The target is the head-tail adaptor protein of Paremcibacter congregatus, or possibly one domain of it. The site lies on its strands and neighbouring loops, where charged side chains surround hydrophobic ones.

Target sequence: MTRALHEKIICQKPVLLASGAGEQHDSWEDIAEVWAAATRVSDRPETEARQTRFTTSYRLLMRHQDILEETRRILWRGKIYQVTGMGQPNARGQMLEIMVREELPA

The binder is a 113-residue nanobody, numbered sequentially, that starts as: QVQLQESGGGLVQPGGSLRLSCAASGTIIRTRTMGWYRQAPGKERELVASITSSGSTDYAESVEGRFTISRDNVKNTLYLQMNSLKPEDTAMYYCRDLNSNSWGQGTQVTVSS

Structure prediction before any mutation:
Amino acid sequence: MTRALHEKIICQKPVLLASGAGEQHDSWEDIAEVWAAATRVSDRPETEARQTRFTTSYRLLMRHQDILEETRRILWRGKIYQVTGMGQPNARGQMLEIMVREELPA
Amino acid sequence: QVQLQESGGGLVQPGGSLRLSCAASGTIIRTRTMGWYRQAPGKERELVASITSSGSTDYAESVEGRFTISRDNVKNTLYLQMNSLKPEDTAMYYCRDLNSNSWGQGTQVTVSS
Repeated sequence: MTRALHEKIICQKPVLLASGAGEQHDSWEDIAEVWAAATRVSDRPETEARQTRFTTSYRLLMRHQDILEETRRILWRGKIYQVTGMGQPNARGQMLEIMVREELPA
Repeated sequence: QVQLQESGGGLVQPGGSLRLSCAASGTIIRTRTMGWYRQAPGKERELVASITSSGSTDYAESVEGRFTISRDNVKNTLYLQMNSLKPEDTAMYYCRDLNSNSWGQGTQVTVSS
């Protein structure tokens, strides 16, 4: 079944200070705005208690671009997601899969 | 340094309208994802609406069709038009620059007879 890329997301990377050893700011640079397919991954019955659902995780599938491999945070539907994993789901590398988990507001 | 200043809150009757403004400095909102959030007493802060640099918008289900986010890139100001206000819309409303994780200080909206 062909996955439709209906979700618009913004991929971000952290703004790095020149030294990297100085005080760090929580600022993010937009890499790209892309279309993705989203699959929810919040229900894992064999590994979680039924009442421990504090954040939502998704698998985001998109067309591969080299710059997207720098992605460390995603904005989607006004929410912030931290990248928890990344891979290429097919052998030809045409697609990129990014695993994300919702970042709760501070 | 990013500074966000909200205004336009107040007391309004159910069914009324308000327009919130967020004047920004130290950032250029045209290139950012900006958002409005709200926090009612005893509740967690929640997203109300967001707008991306390309103009794509997203809304909480509870306000969709009643609220409209927009911006004026010349004035560097973010807006939230709130129509058909309900008592459950009562909250402190905050402007946020999601790229810098900067917040405004908030403006109170109270919907009461």

All structures and binding outcomes here are computer predictions, not measurements. Each design edits the template, meaning the best binder so far, and is compared with it.

## Asparagine at 53

Should I worry that p.Ser53Asn in CDR2 might wreck binding?

Yes, binding is predicted to worsen. The binder's Ser53 only grazes the target's Asp30, and with asparagine the binder cannot be placed reliably. The larger amide may not fit there.

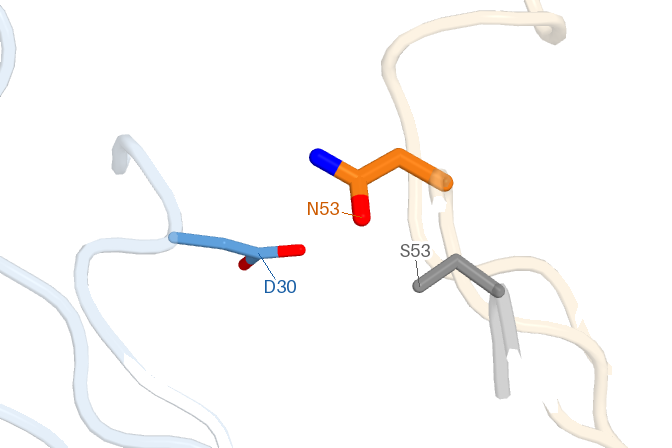
The p.Ser53Asn edit near the target's Asp30, with the old side chain gray, the new one orange and target residues blue. Only one of the repeated predictions is pictured each time, with dashes for its possible hydrogen bonds; only those that persist from model to model count as bonds in the text.

## Lysine at 96

Would you expect p.Arg96Lys in CDR3 to destabilise the complex?

Yes, the complex is likely destabilised. Arg96 brushes the target's Ile80, and although lysine keeps the positive charge, the binding position becomes uncertain. So faint a contact does not explain the loss.

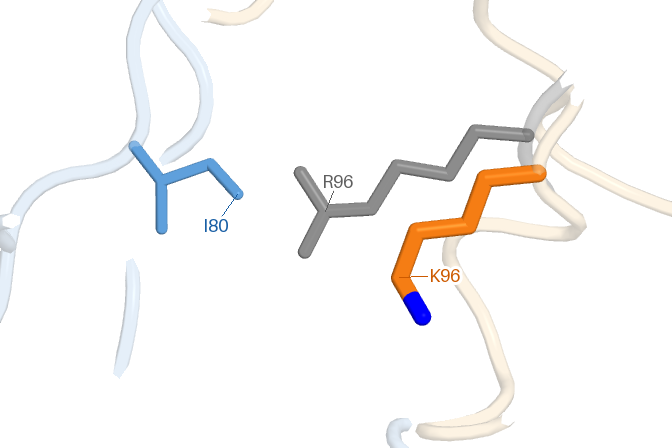
The p.Arg96Lys edit near the target's Ile80.

## Isoleucine at 98

How does p.Leu98Ile in CDR3 affect binding?

Predicted binding is impaired. Leu98 rests against the target's Leu75 and Ile80, while its backbone hydrogen-bonds to the target's Arg73. Isoleucine is similarly hydrophobic but yields no dependable arrangement, suggesting that exact shape matters.

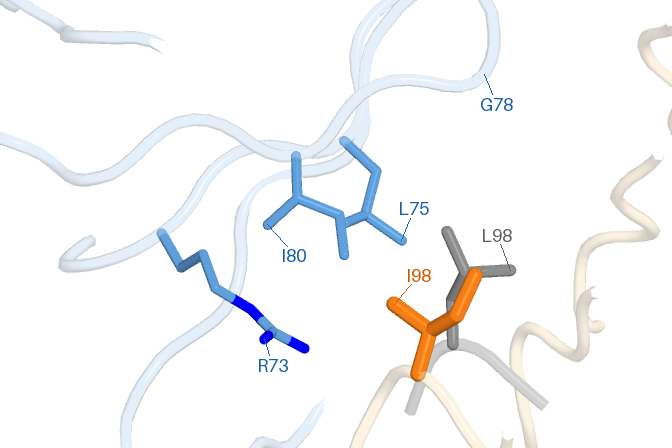
The p.Leu98Ile edit with the target's Arg73, Leu75 and Ile80.

## Glutamine at 98

Does p.Leu98Gln leave binding intact?

No, it is predicted to impair binding. A polar amide replaces the leucine lying against the target's Leu75 and Ile80, and the modelled complex becomes doubtful. That hydrophobic patch probably offers glutamine little in return for shedding water.

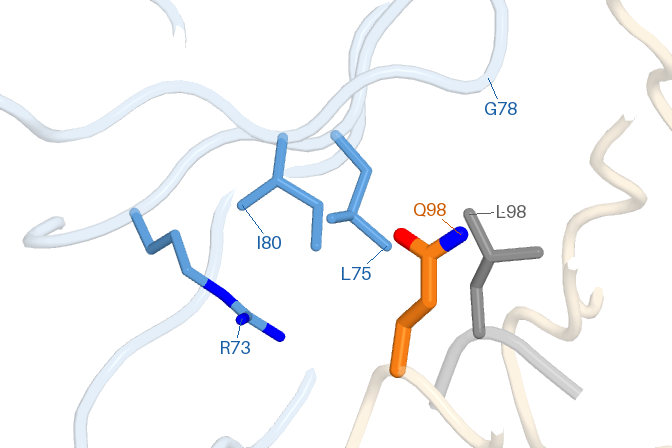
The p.Leu98Gln edit with the target's Arg73, Leu75 and Ile80.

## Serine at 58

Is p.Asp58Ser in CDR2 a threat to binding?

No, predicted binding stays about the same. Asp58 leans on the target's Arg77, whereas serine makes no lasting contact, so the acid apparently contributes little. The template stays as it is.

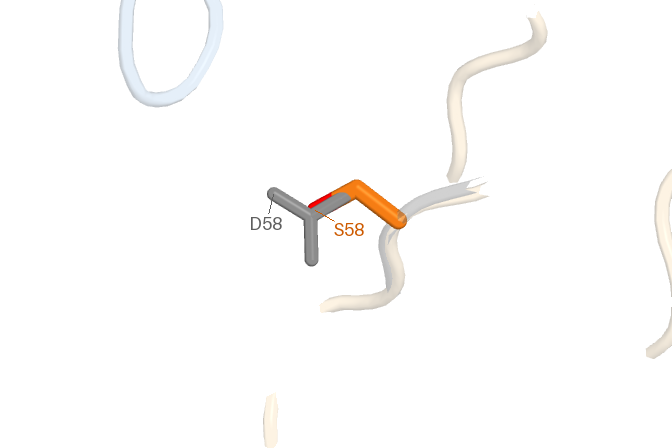
The p.Asp58Ser edit, with the old binder laid onto the new pose and no target residue close enough to draw.

## Tyrosine at 99

Is p.Asn99Tyr in CDR3 likely to destabilise the complex?

Yes, the modelled complex is less stable. Asn99 hydrogen-bonds to the backbone of the target's Trp28 through both its backbone and its side chain, and also bonds to the target's Asp30. Tyrosine leaves the binder's placement unclear, perhaps because its ring cannot reproduce that compact network.

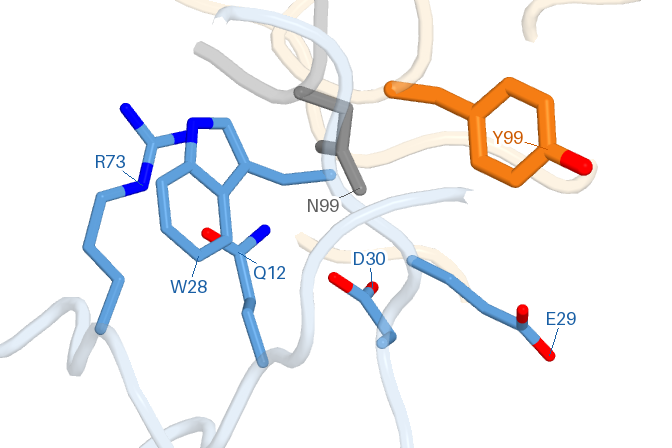
The p.Asn99Tyr edit with the target's Gln12, Trp28 and Asp30.

## Serine at 99

What does p.Asn99Ser do to binding?

It impairs predicted binding. Serine is small and polar, yet no trustworthy complex emerges. Its short hydroxyl probably cannot serve both the target's Trp28 and Asp30 as the amide does.

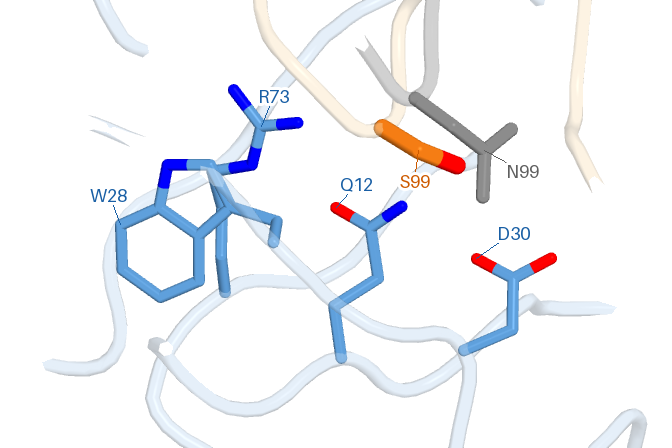
The p.Asn99Ser edit with the target's Gln12, Trp28 and Asp30.

## Aspartate at 100

Does binding survive p.Ser100Asp in CDR3?

Yes, and it is predicted to improve. Ser100 only skims the target's Asp26 and Ser27, while aspartate hydrogen-bonds to Ser27, a plausible source of the gain. Elsewhere, the binder's Ser56 gains a hydrogen bond to the target's Glu33, and Leu98 slips off the target's Ile80. This design becomes the template.

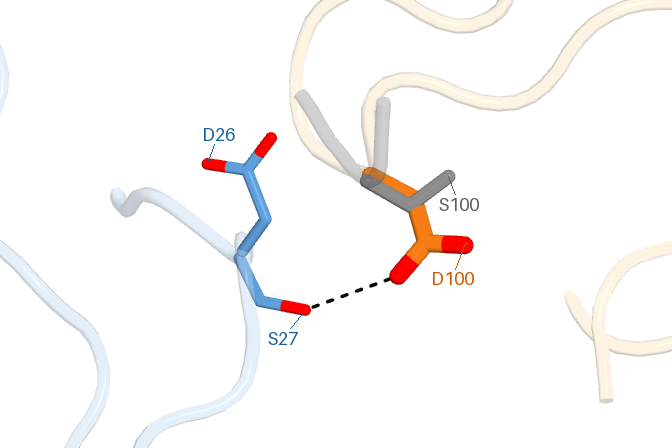
The p.Ser100Asp edit beside the target's Asp26 and Ser27.

## Histidine at 54

Should I be concerned about p.Ser54His in CDR2?

Yes, binding is expected to worsen. Ser54 hydrogen-bonds to the target's Glu33, and with histidine the binder has no clear seat. The bulkier ring may be unable to bond from the same distance.

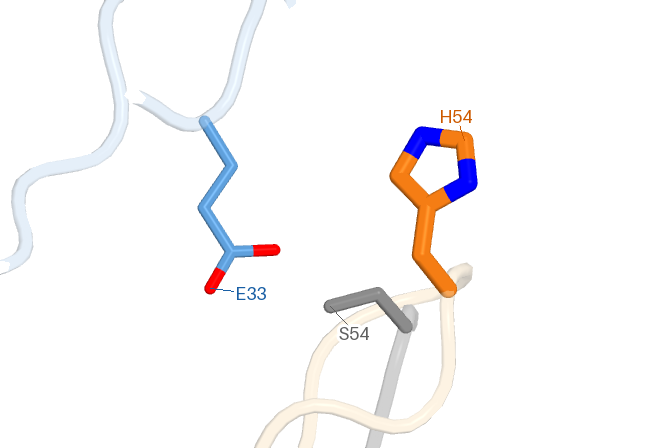
The p.Ser54His edit beside the target's Glu33.

## Asparagine at 33

Would p.Thr33Asn in CDR1 destabilise the complex?

Yes, the predicted loss of stability is large. The binder's Thr33 sits against the target's Leu75, and asparagine makes the docking unreliable. It lacks threonine's methyl group, which likely suits this hydrophobic neighbour.

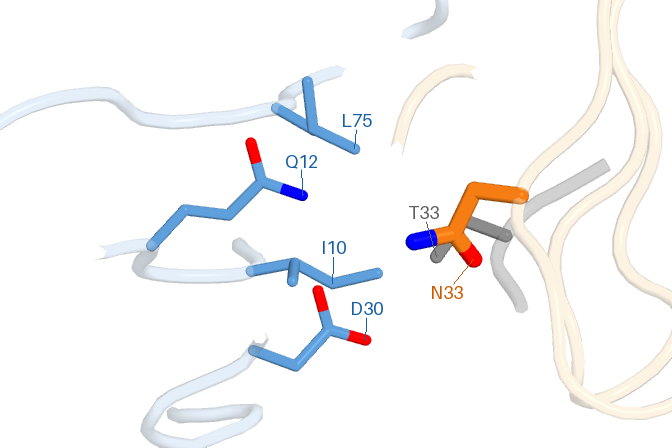
The p.Thr33Asn edit with the target's Ile10, Asp30 and Leu75.

## Methionine at 99

What is the binding outcome of p.Asn99Met?

Predicted binding is severely impaired, and the binder's position is left in doubt. Methionine has no amide to offer the target's Trp28 backbone or Asp30, which probably leaves those polar groups poorly partnered.

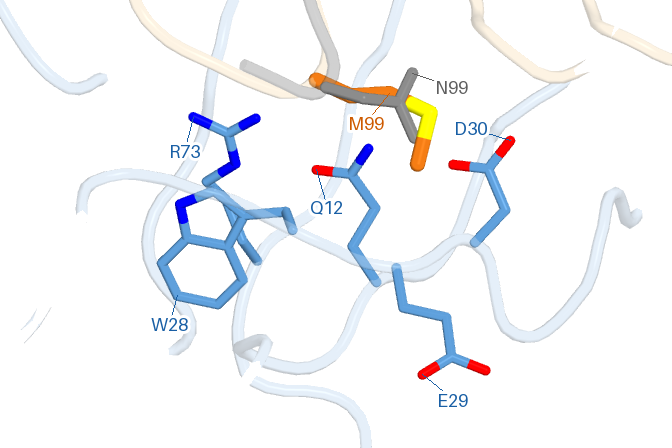
The p.Asn99Met variant laid onto the earlier pose, near the target's Trp28 and Asp30.

## Tyrosine at 99 with Asp100

Does p.Asn99Tyr leave binding intact now that the template carries Asp100?

No, predicted binding falls far below the template's. Again no convincing arrangement appears, so the neighbouring aspartate does not seem to compensate for losing asparagine's bonds to the target's Trp28 and Asp30.

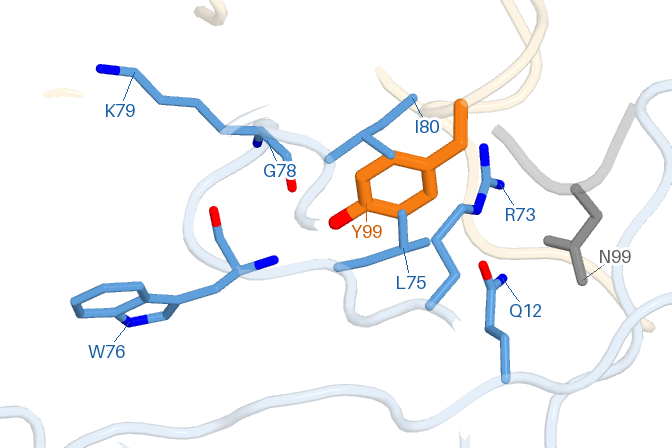
The p.Asn99Tyr variant laid onto the earlier pose, near the target's Arg73, Leu75 and Ile80.

## Glutamine at 53

Should I fear for binding with p.Ser53Gln?

Yes, it is predicted to weaken. Serine's light touch on the target's Asp30 gives way to an ill-defined complex. Both amides tried here fare worse, which hints at limited room.

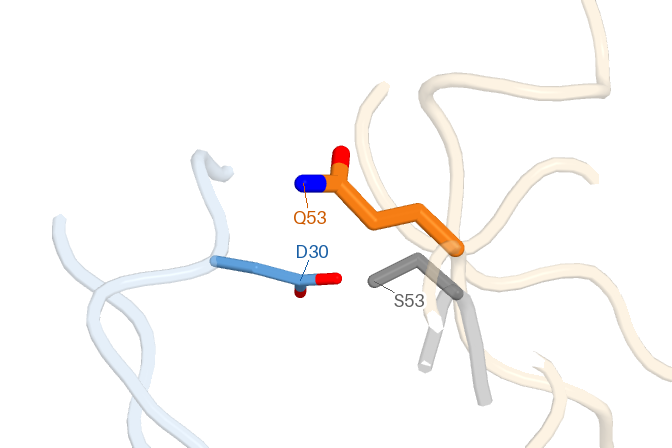
The p.Ser53Gln edit near the target's Asp30.

## Tyrosine at 58

Would you expect p.Asp58Tyr to destabilise the complex?

No, the complex is likely stabilised. Like aspartate, tyrosine lies against the target's Arg77, but an aromatic ring offers arginine a broad face and possibly a cation–π interaction. Since serine made little difference, the gain probably comes from adding the ring rather than removing the charge. Tyr58 joins Asp100 in the template.

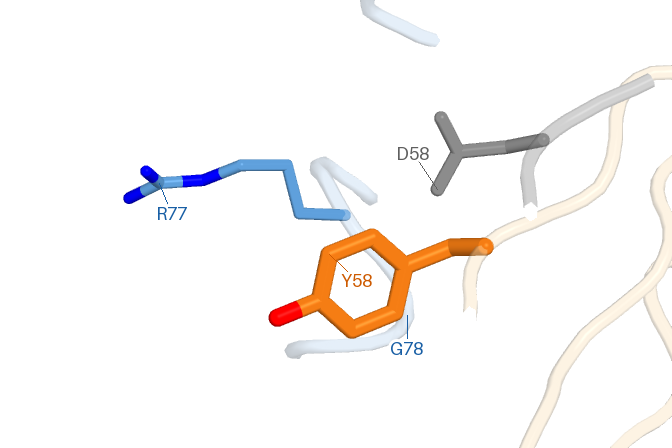
The p.Asp58Tyr edit with the target's Arg77 and Gly78.

## Valine at 98

How does binding respond to p.Leu98Val?

Predicted binding improves. Valine holds the same contacts that leucine makes in this template: the backbone bond to the target's Arg73 and packing against Leu75 and Ile80. Being smaller than leucine or isoleucine, it may let the binder settle differently.

The binder's Tyr58 now also reaches the target's Gly78, while framework Tyr37 loses its hydrogen bond to that glycine's backbone. The binder's Arg96 comes close to the like-charged Arg73. Val98 is carried into the template.

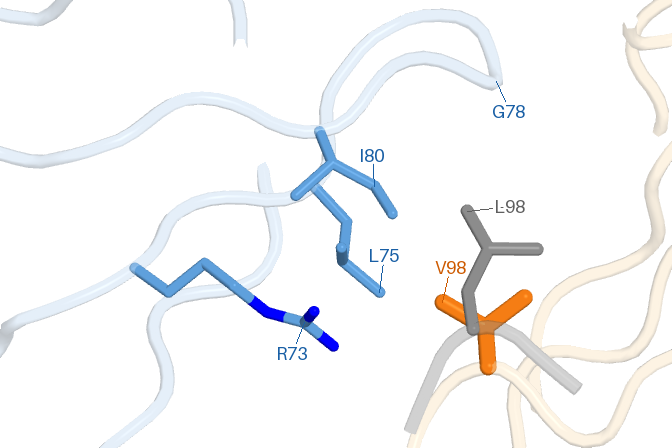
The p.Leu98Val edit with the target's Arg73, Leu75 and Ile80.

## Aspartate at 56

Does p.Ser56Asp in CDR2 leave binding intact?

Yes, predicted binding is essentially untouched. Serine's hydrogen bond to the target's Lys8 becomes a salt bridge, but the new acid also sits near the target's Glu33. Attraction and repulsion may cancel, and the template keeps serine.

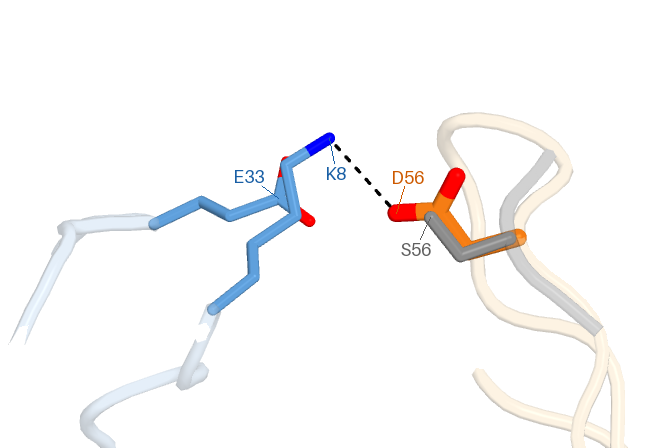
The p.Ser56Asp edit with the target's Lys8 and Glu33.

## Tyrosine at 101

Might p.Asn101Tyr in CDR3 wreck binding?

Yes, binding is predicted to worsen sharply. Asn101 nestles against the target's Asp26 and hydrogen-bonds to it. Tyrosine leaves the binding mode unresolved, perhaps because its hydroxyl sits too far out to replace the amide.

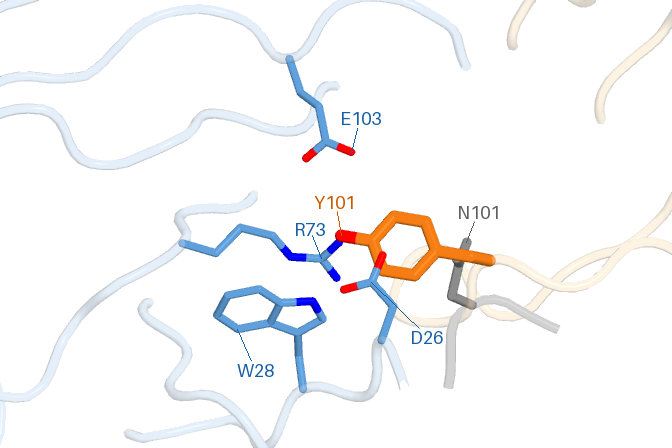
The p.Asn101Tyr variant laid onto the earlier pose, near the target's Asp26, Trp28 and Arg73.

## Asparagine at 96

Is the complex destabilised by p.Arg96Asn?

Yes, it likely is. Asparagine removes the positive charge near the target's Arg73 but finds no regular partner on the target. The contacts do not explain the loss. Since lysine also fared worse, arginine itself may help shape CDR3.

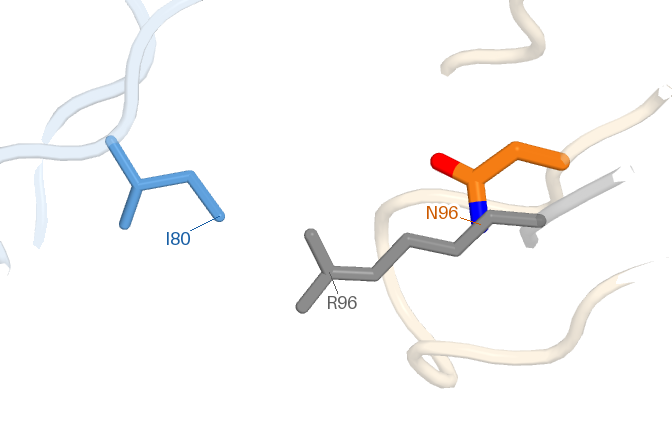
The p.Arg96Asn edit near the target's Ile80.

## Glycine at 98

What happens to binding with p.Val98Gly?

Predicted binding is greatly impaired, with no credible placement of the binder. Glycine removes the side chain covering the target's Leu75 and Ile80, and its flexibility may also loosen the backbone bond to Arg73.

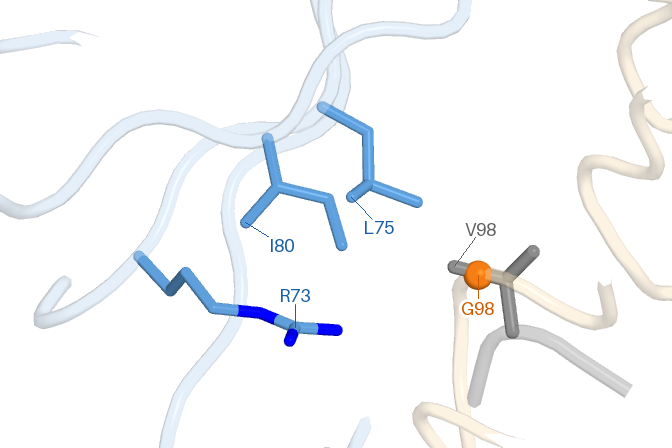
The p.Val98Gly edit with the target's Arg73, Leu75 and Ile80.

## The resulting binder

The best design is p.Asp58Tyr + p.Leu98Val + p.Ser100Asp. It is predicted to bind far better than the starting nanobody, though confidence in its interface is only moderate.

Its sequence is: QVQLQESGGGLVQPGGSLRLSCAASGTIIRTRTMGWYRQAPGKERELVASITSSGSTYYAESVEGRFTISRDNVKNTLYLQMNSLKPEDTAMYYCRDVNDNSWGQGTQVTVSS

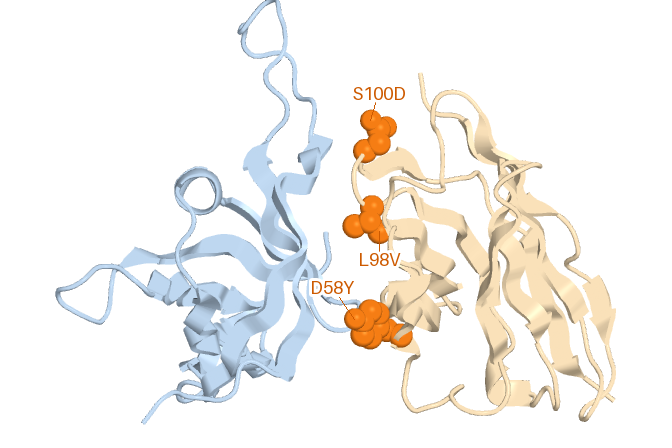
The whole final complex, with the target pale blue, the binder pale orange and the edited side chains as orange spheres.

So what does this target want from a binder?

The predictions favor compact side chains against the target's hydrophobic patch: Val98 on Leu75 and Ile80, and Thr33 on Leu75. Beside these they favor short polar residues in CDR3, with Asn99 bonding to the target's Trp28 and Asp30, Asp100 to Ser27, and Asn101 to Asp26.

In CDR2 they favor aromatic Tyr58 against the target's Arg77 and Gly78, a small serine at 53, and Ser54 bonding to Glu33. Serine and aspartate at 56 serve the target's Lys8 about equally. Supporting contacts, never edited here, link the binder's Thr52, Leu47 and Glu44 to the target's Ile10, Gly78 and Arg53, respectively.

The predictions argue against enlarging binder positions 53, 54 or 101, against isoleucine, glutamine or glycine at 98, and against replacing Thr33 or Asn99. They also favor keeping Arg96, despite the like charge nearby.